# Fitting a minibinder to a YbjN domain

The target is a YbjN domain-containing protein from Actinomycetota. The surface covered by the binder runs across a sheet of strands, over several loops and onto a helix near the end of the chain, mixing aromatic and aliphatic patches with charged side chains. The 83-residue binder meets it with two helices.

Target sequence: MREVLETRIDAWLEDPESDVEYAEELEGRWAVRMKQETRDATTVWFAPGTRSLSYEAYVLPVPEGSTSVYEQALIRNSRSWRAFFALDGEGGLVLRGRLAASQVNHEELDRVLGEIYDMVEVAFRSLVHAAFSSREKSV

Starting binder: NDSRFYRKEFLSFAGYFKKKKKKILKAAKKAKEEREKNGKNKSSSSSSSSKLRLLKFQAEEPLLQFEQMKKYYLYYMKQEEKR

Computed backbone of the complex, before any changes:
């Protein structure tokens, strides 16, 4: 699984049609940065485990009380296939998912990257607006 | 009034980012001090440099996305001024 991941990341970096502009392995995890239009870039972290490949992309910080952000994220999750909005426990909203090791190939890696790309492109501006508009009032 | 609302939320985000940045920089400093105290390891001690880069990466991600959010805050403020 790790070799398949490394080979695919190298191919993304070499492909002039790919949005991937940068990748780096850090502590057994791969940061893959891709250009976007709604924001400058998204970094997707791939973390190979024993039986699965985990992936995560930071979307935006969410202060306490941002209930409209939570609602939008849950609604969008109902239509996703591979990447789902989640709270990271540090006040961030992320897109997160896993592939079983037997499912890891470059076609599935492309679909993971593509879905994260698309979800951020469609949702980022709207989530930012929700974050600014939906702040919970103080008690 | 929308502009006043966005300004309030922006300041709240700034406070949140300051706290998060402090925590990450403190963790990076602690990791550096532990590397220096542990002294000489094998050449594989390059993992300490990799750990520091990982911590810096983690610290930078929320700040980078806050800057992107700030662009949209400024955009909304300009739209209100055009009224």
């Amino acid at each position: 699984m790790r070799e398949v991941l490394e080979t695919r990341i190298d191919a993304w970096l070499e492909d002039p049609e790919s949005d991937v502009e940068y990748a780096e392995e850090l502590e057994g995890r791969w940061a893959v940065r891709m250009k976007q239009e709604t924001r400058d870039a998204t970094t997707v972290w791939f973390a190979p485990g024993t039986r699965s490949l985990s992936y995560e992309a930071y979307v935006l910080p969410v202060p306490e009380g941002s209930t409209s952000v939570y609602e939008q994220a849950l609604i969008r999750n109902s239509r996703s296939w591979r990447a789902f909005f989640a709270l990271d426990g540090e006040g961030g909203l992320v897109l997160r998912g896993r592939l079983a090791a037997s499912q890891v190939n470059h076609e599935e890696l492309d679909r993971v990257l593509g879905e994260i790309y698309d979800m951020v492109e469609v949702a980022f501006r709207s989530l930012v607006h929700a974050a600014f508009s939906s702040r919970e009032k103080s008690v | 009034n929308d502009s006043r609302f966005y300004r309030k939320e922006f300041l709240s985000f700034a406070g949140y980012f300051k706290k998060k940045k402090k925590k990450i920089l403190k963790a990076a400093k602690k990791a550096k001090e532990e590397r220096e105290k542990n002294g000489k390891n094998k050449s594989s001690s390059s993992s300490s440099s990799s750990k520091l880069r990982l911590l810096k990466f983690q610290a930078e991600e929320p700040l980078l996305q806050f800057e992107q959010m700030k662009k949209y805050y400024l955009y909304y403020m300009k739209q209100e001024e055009k009224r």

All structures and binding outcomes here are computed, and none has been tested by experiment. Each step makes one mutation in the parent, meaning the best binder so far.

## The second helix and the target's sheet and helix

What's the binding verdict on P62W?

Prediction: Favorable, with much stronger binding. The binder's Pro62, in the second helix, rests against the target's Tyr58, and tryptophan keeps that partner. Nearby, the binder's Tyr16 gains packing and a hydrogen bond with Tyr58, while its Glu61 shifts from Tyr58 to the target's Thr43. A broad ring and the removal of a helix-straining proline may both help the binder settle. P62W joins the parent.

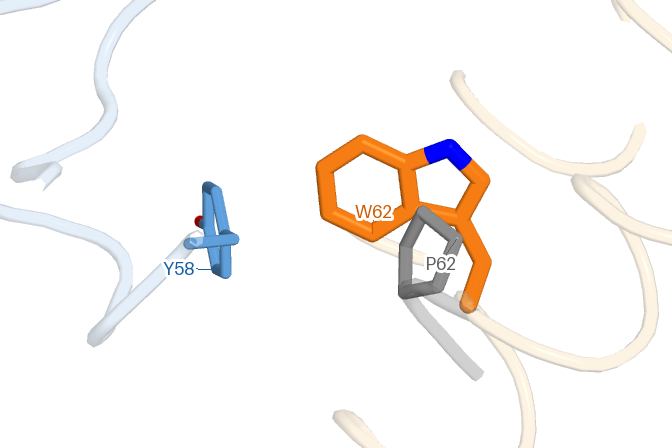
P62W beside the target's Tyr58, with the old side chain gray, the new one orange and target residues blue. In every panel, a dashed line is a polar contact in that particular model; the text goes by what most predictions agree on, which may be fewer bonds.

Does binding get worse or better with Y72K?

Prediction: Worse, most likely. The binder's Tyr72 lies against the target's Phe124, Arg125 and Val128 and hydrogen-bonds to both the side chain and backbone of Thr38. Lysine loses the side-chain bond and the packing on Arg125, and brings a like charge near that arginine. The parent keeps tyrosine.

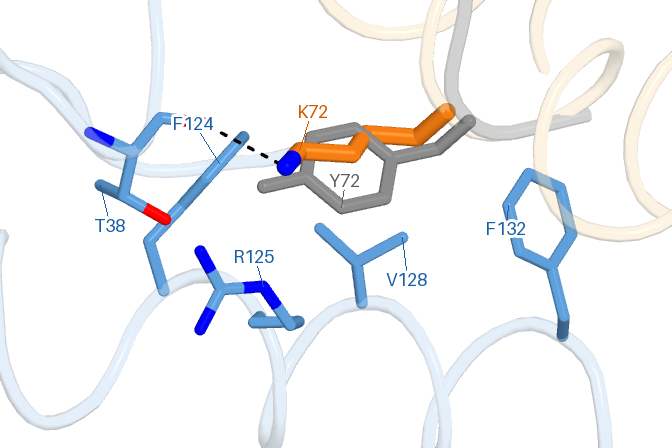
Y72K with the target's Thr38, Phe124, Arg125, Val128 and Phe132.

## The rim of the interface

What does K8D do to binding?

Prediction: Nothing notable. Lys8, in the binder's first helix, has no lasting contact, and aspartate only grazes the target's Arg135. The opposite charges seem to meet too loosely to matter, and Lys8 stays.

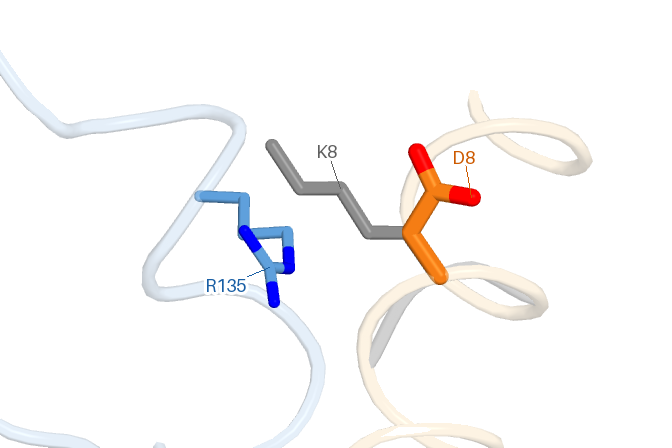
K8D near the target's Arg135.

Is S47K positive, negative or null for affinity?

Prediction: Null, most likely. Serine and lysine at this spot in the binder's second helix both just brush the target's Glu27. No salt bridge forms, and the parent is unchanged.

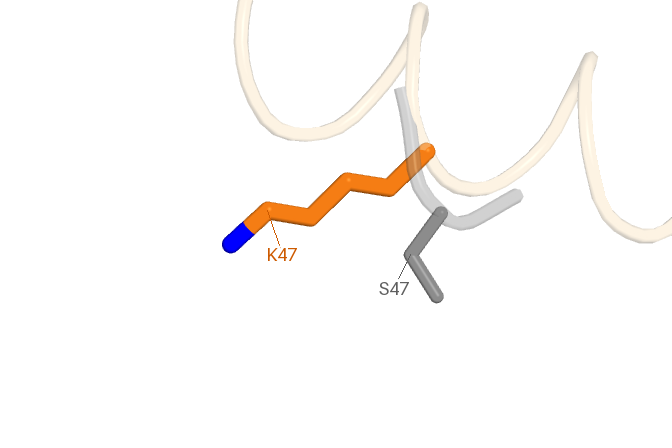
S47K, with no target residue close enough to be drawn.

## The middle of the second helix

How does Q68D affect the bound state?

Prediction: It is destabilised. The binder's Gln68 packs against the target's Arg39 and Asp40 and hydrogen-bonds to the backbone of Asp40 and Ala41. Aspartate gives up the Ala41 bond and the Asp40 packing. It is probably too short, and its charge may sit poorly beside Asp40. Glutamine stays.

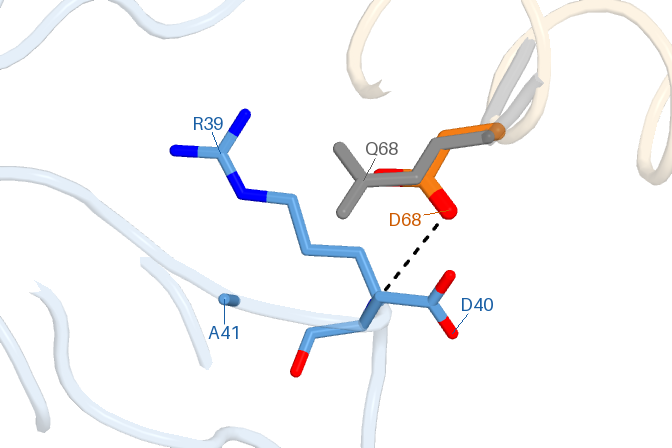
Q68D with the target's Arg39, Asp40 and Ala41.

What's the verdict on M69A?

Prediction: Unfavorable, with much weaker binding. The binder's Met69 reaches a hydrophobic patch formed by the target's Pro61, Val128 and Phe132. Alanine only skims Phe124 and Val128, presumably leaving a hollow, and the binder's Tyr16 also loses its packing on the target's Tyr58. Methionine is retained.

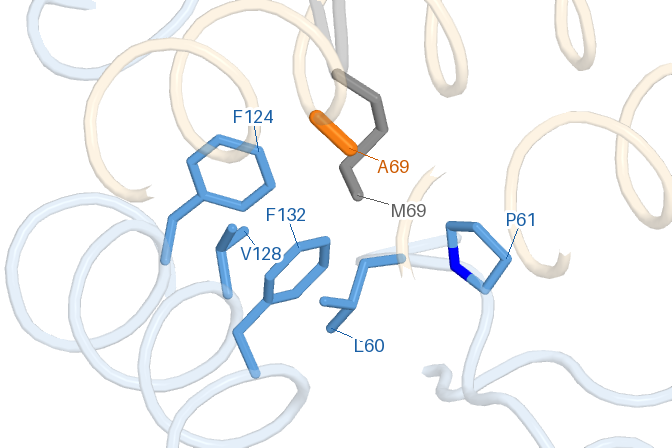
M69A with the target's Leu60, Pro61, Phe124, Val128 and Phe132.

## Both helices and the target's loops

Is binding worse or better with K8R?

Prediction: Most likely neither. The binder's Lys8 has no steady partner, and arginine merely puts a positive charge near the target's Arg135. Since aspartate also makes little difference, charge here appears unimportant. The parent stands.

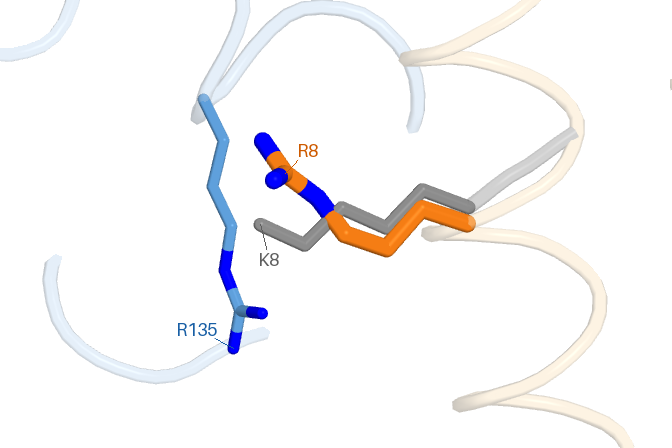
K8R near the target's Arg135.

What does Y16V do to binding?

Prediction: It weakens binding. From the binder's first helix, Tyr16 packs against the target's Tyr58, Pro61 and Gly91 and hydrogen-bonds to Tyr58. Valine holds none of these contacts, evidently lacking the reach as well as the hydroxyl. Tyr16 remains.

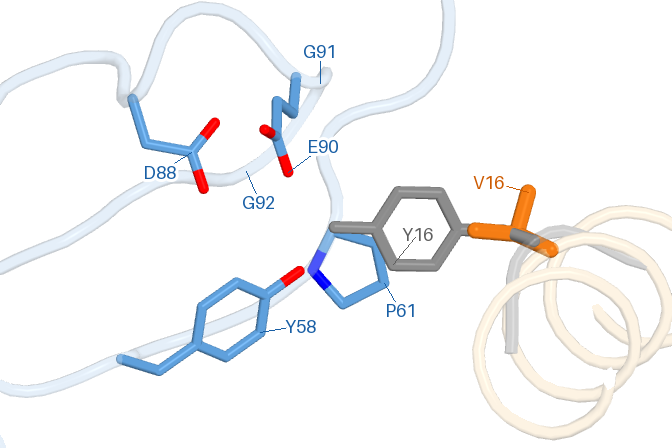
Y16V with the target's Tyr58, Pro61, Asp88, Glu90, Gly91 and Gly92.

How does Y72E rate for affinity: positive, negative or null?

Prediction: Negative, most likely. Glutamate keeps the binder tyrosine's packing on the target's Phe124 and Val128, but loses Arg125 and both hydrogen bonds to Thr38. Either charge fares worse here, so the likelier explanation is the missing ring and hydroxyl. The mutation is dropped.

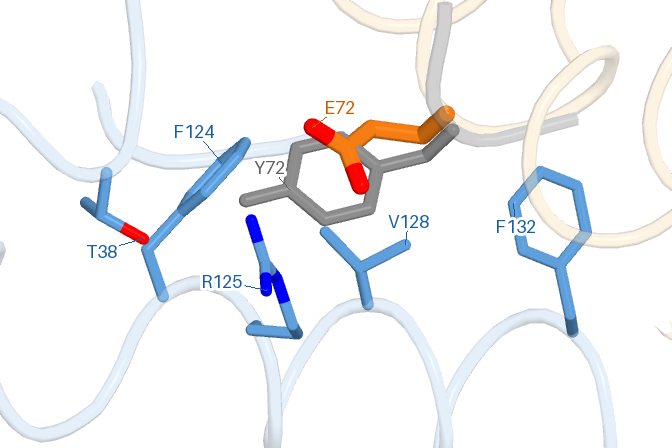
Y72E with the target's Thr38, Phe124, Arg125, Val128 and Phe132.

How would you characterise the impact of Q65D on the bound state?

Prediction: It is greatly destabilised. Gln65, in the binder's second helix, hydrogen-bonds to the target's Arg39 and packs against Tyr58. Aspartate still meets Tyr58 but loses the bond despite its complementary charge, perhaps because it is shorter. The binder's Trp62 also leaves Tyr58, and its Lys20 loses a salt bridge to the target's Glu90. Glutamine stays.

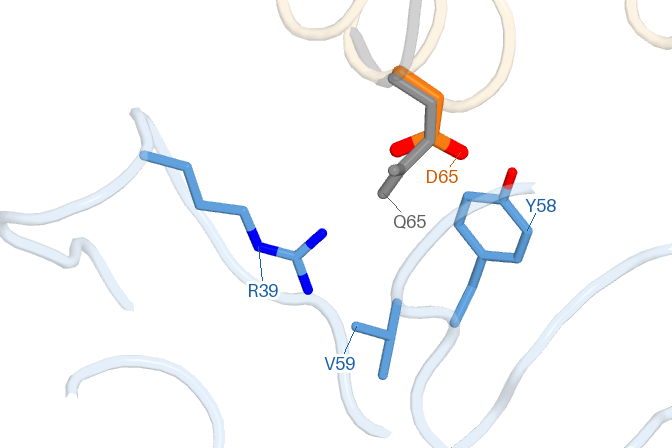
Q65D with the target's Arg39, Tyr58 and Val59.

## Around the target's Phe132 and Pro61

What's the binding verdict on F5N?

Prediction: Indifferent, with no real change. Phe5, early in the binder's first helix, lies along the target's Ser133 and its Arg135 to Lys137 tail. Asparagine makes only glancing contact with Phe132 and Glu136. Packing on this possibly mobile tail seems to count for little, and the parent keeps Phe5.

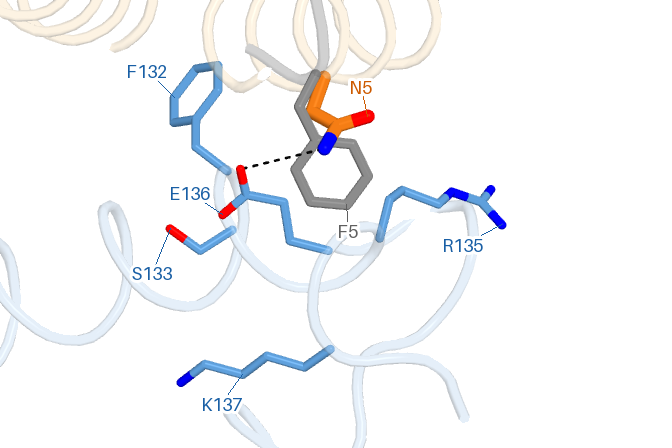
F5N with the target's Phe132, Ser133, Arg135, Glu136 and Lys137.

Does binding get worse or better with E9Q?

Prediction: Better, most likely. The binder's Glu9 packs against the target's Phe132. Glutamine preserves this and adds a hydrogen bond to the backbone of Ala131. Its amide can donate to a carbonyl oxygen, as a charged glutamate cannot, which plausibly explains the gain. E9Q joins P62W in the parent.

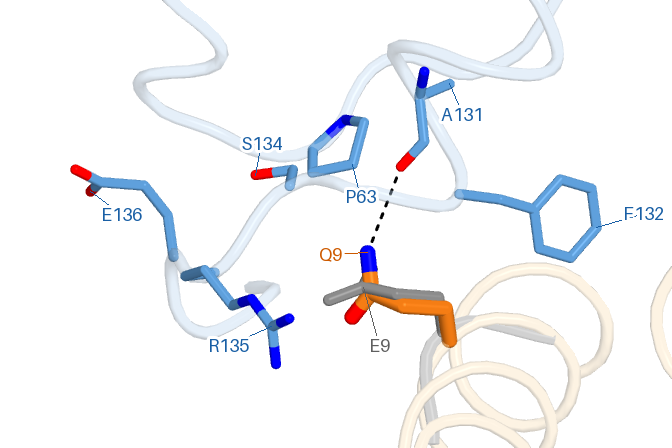
E9Q with the target's Pro63, Ala131, Phe132, Ser134, Arg135 and Glu136.

What does Y76F do to binding?

Prediction: Binding holds steady. Late in the binder's second helix, phenylalanine covers the target's Val128, His129 and Phe132 just as tyrosine does, losing only a hydrogen bond to the His129 backbone. The hydroxyl appears dispensable, but with no gain the parent keeps it.

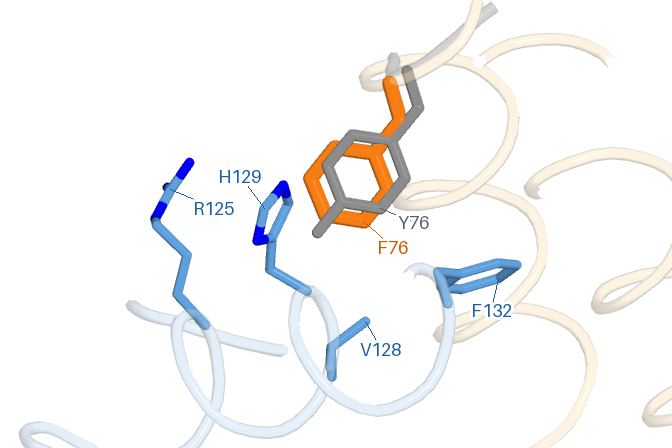
Y76F with the target's Arg125, Val128, His129 and Phe132.

Is F17L positive, negative or null for affinity?

Prediction: Strongly negative, most likely. The binder's Phe17 rests on the target's Pro61, a contact leucine cannot hold. Two binder neighbours shift too: Phe13 loses the target's Ala131, and Tyr16 trades packing on Tyr58 for Glu90. The ring may therefore position this stretch of the first helix. Phe17 stays.

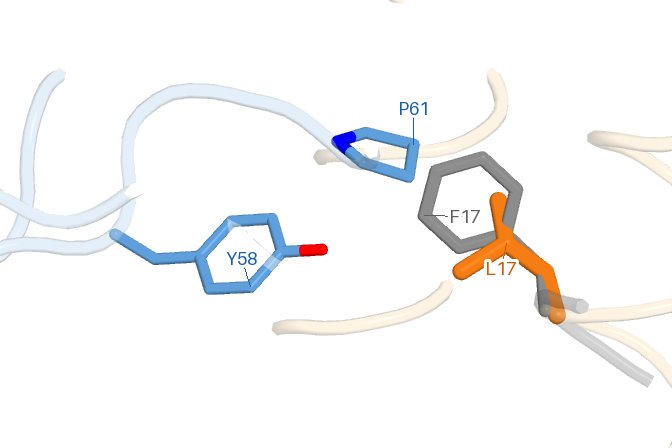
F17L with the target's Tyr58 and Pro61.

How does A14Q affect the bound state?

Prediction: It is essentially unaltered. Neither alanine nor glutamine at this spot in the binder's first helix keeps contact with the target, so the added amide has no partner there. The parent is unchanged.

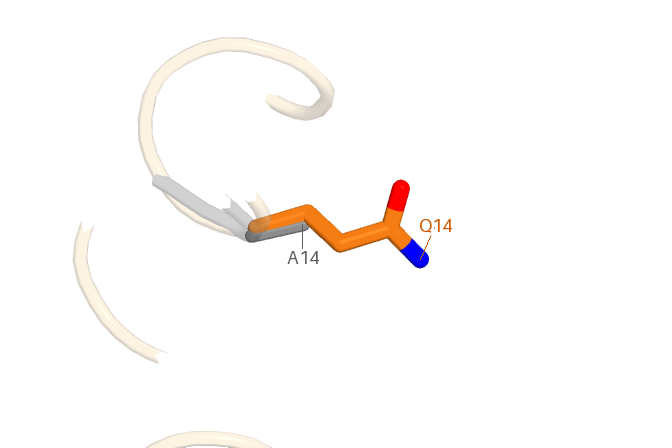
A14Q, with no target residue near enough to be drawn.

## The second helix along the sheet

What's the verdict on L64M?

Prediction: Indifferent. The binder's Leu64 lightly touches the target's Arg33, Asp40 and Ala41. Methionine settles against Ala41, but the binder's Gln68 loses its hydrogen bond to that residue's backbone. The two effects may cancel, and leucine stays.

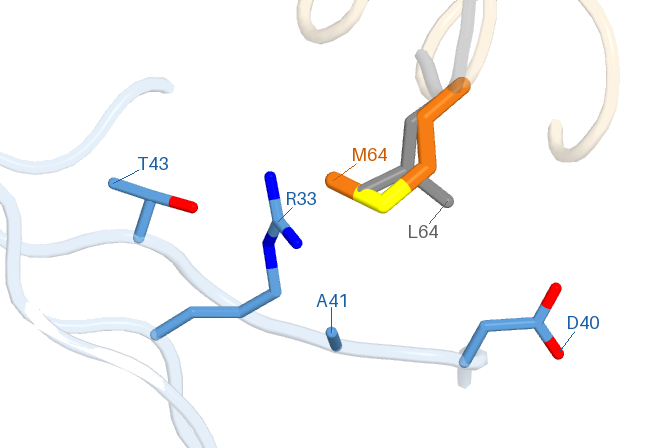
L64M with the target's Arg33, Asp40, Ala41 and Thr43.

Is binding worse or better with S50G?

Prediction: Most likely neither. The binder's Ser50 hydrogen-bonds to the target's Glu27, which glycine only brushes. A bond at the rim competes with water and may be worth little. Serine is retained.

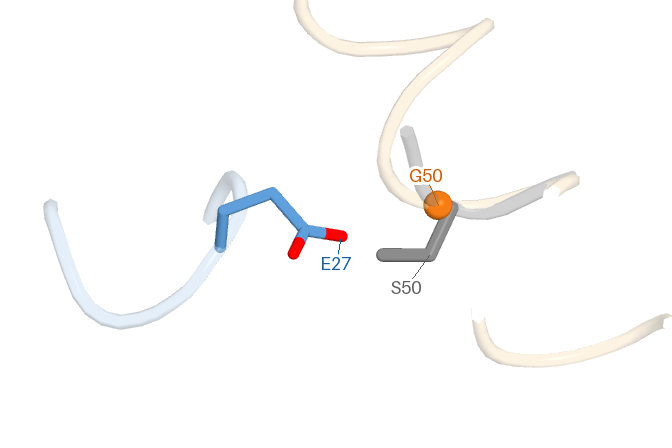
S50G beside the target's Glu27.

What does K51L do to binding?

Prediction: Nothing notable. The binder's Lys51 hydrogen-bonds to the target's Glu27 through its own backbone, and leucine does the same. That probably explains why the side chain's charge is not missed. The parent stands.

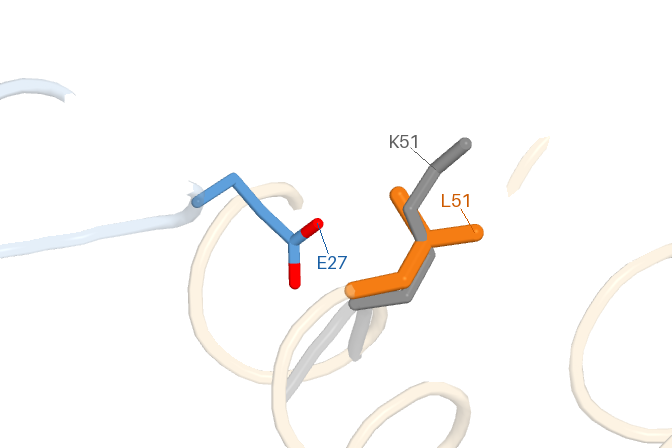
K51L beside the target's Glu27.

## The whole interface

The best design carries P62W and E9Q. It has a confidently modelled interface and is predicted to bind far better than the starting binder.

Final binder: NDSRFYRKQFLSFAGYFKKKKKKILKAAKKAKEEREKNGKNKSSSSSSSSKLRLLKFQAEEWLLQFEQMKKYYLYYMKQEEKR

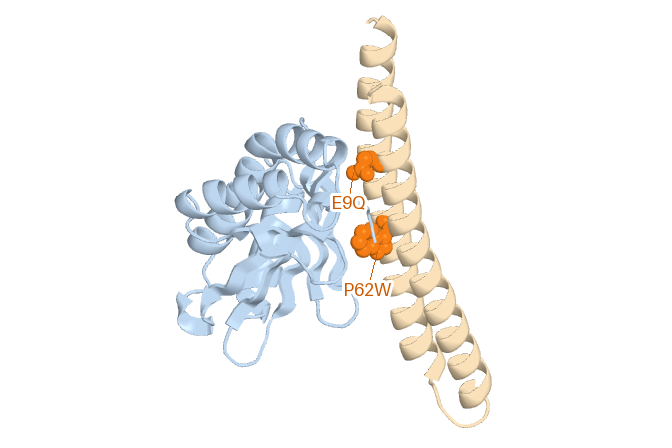
The final complex, with the target pale blue, the binder pale orange and the side chains that differ from the start as orange spheres.

The predictions favor large side chains over the target's Tyr58, Pro61 and neighbouring helix. On the binder, that means tryptophan rather than proline at 62, tyrosine at 16 and 72, phenylalanine at 17 and methionine at 69. Either aromatic ring tried serves at 76. The binder's Leu54 and Phe57 cover the sheet around the target's Trp45, and its Phe13 meets Pro61 and Phe132, though these three are untested.

For polar contacts, the predictions favor glutamine at binder positions 9, 65 and 68, reaching the target's Ala131 backbone, Arg39, and the Asp40 and Ala41 backbone respectively. Binder positions 5, 8, 14, 47, 50, 51 and 64 tolerate the mutations tried without a clear gain. The changes to avoid are smaller side chains at 16, 17 or 69, aspartate at 65 or 68, and either charge in place of the ring at 72.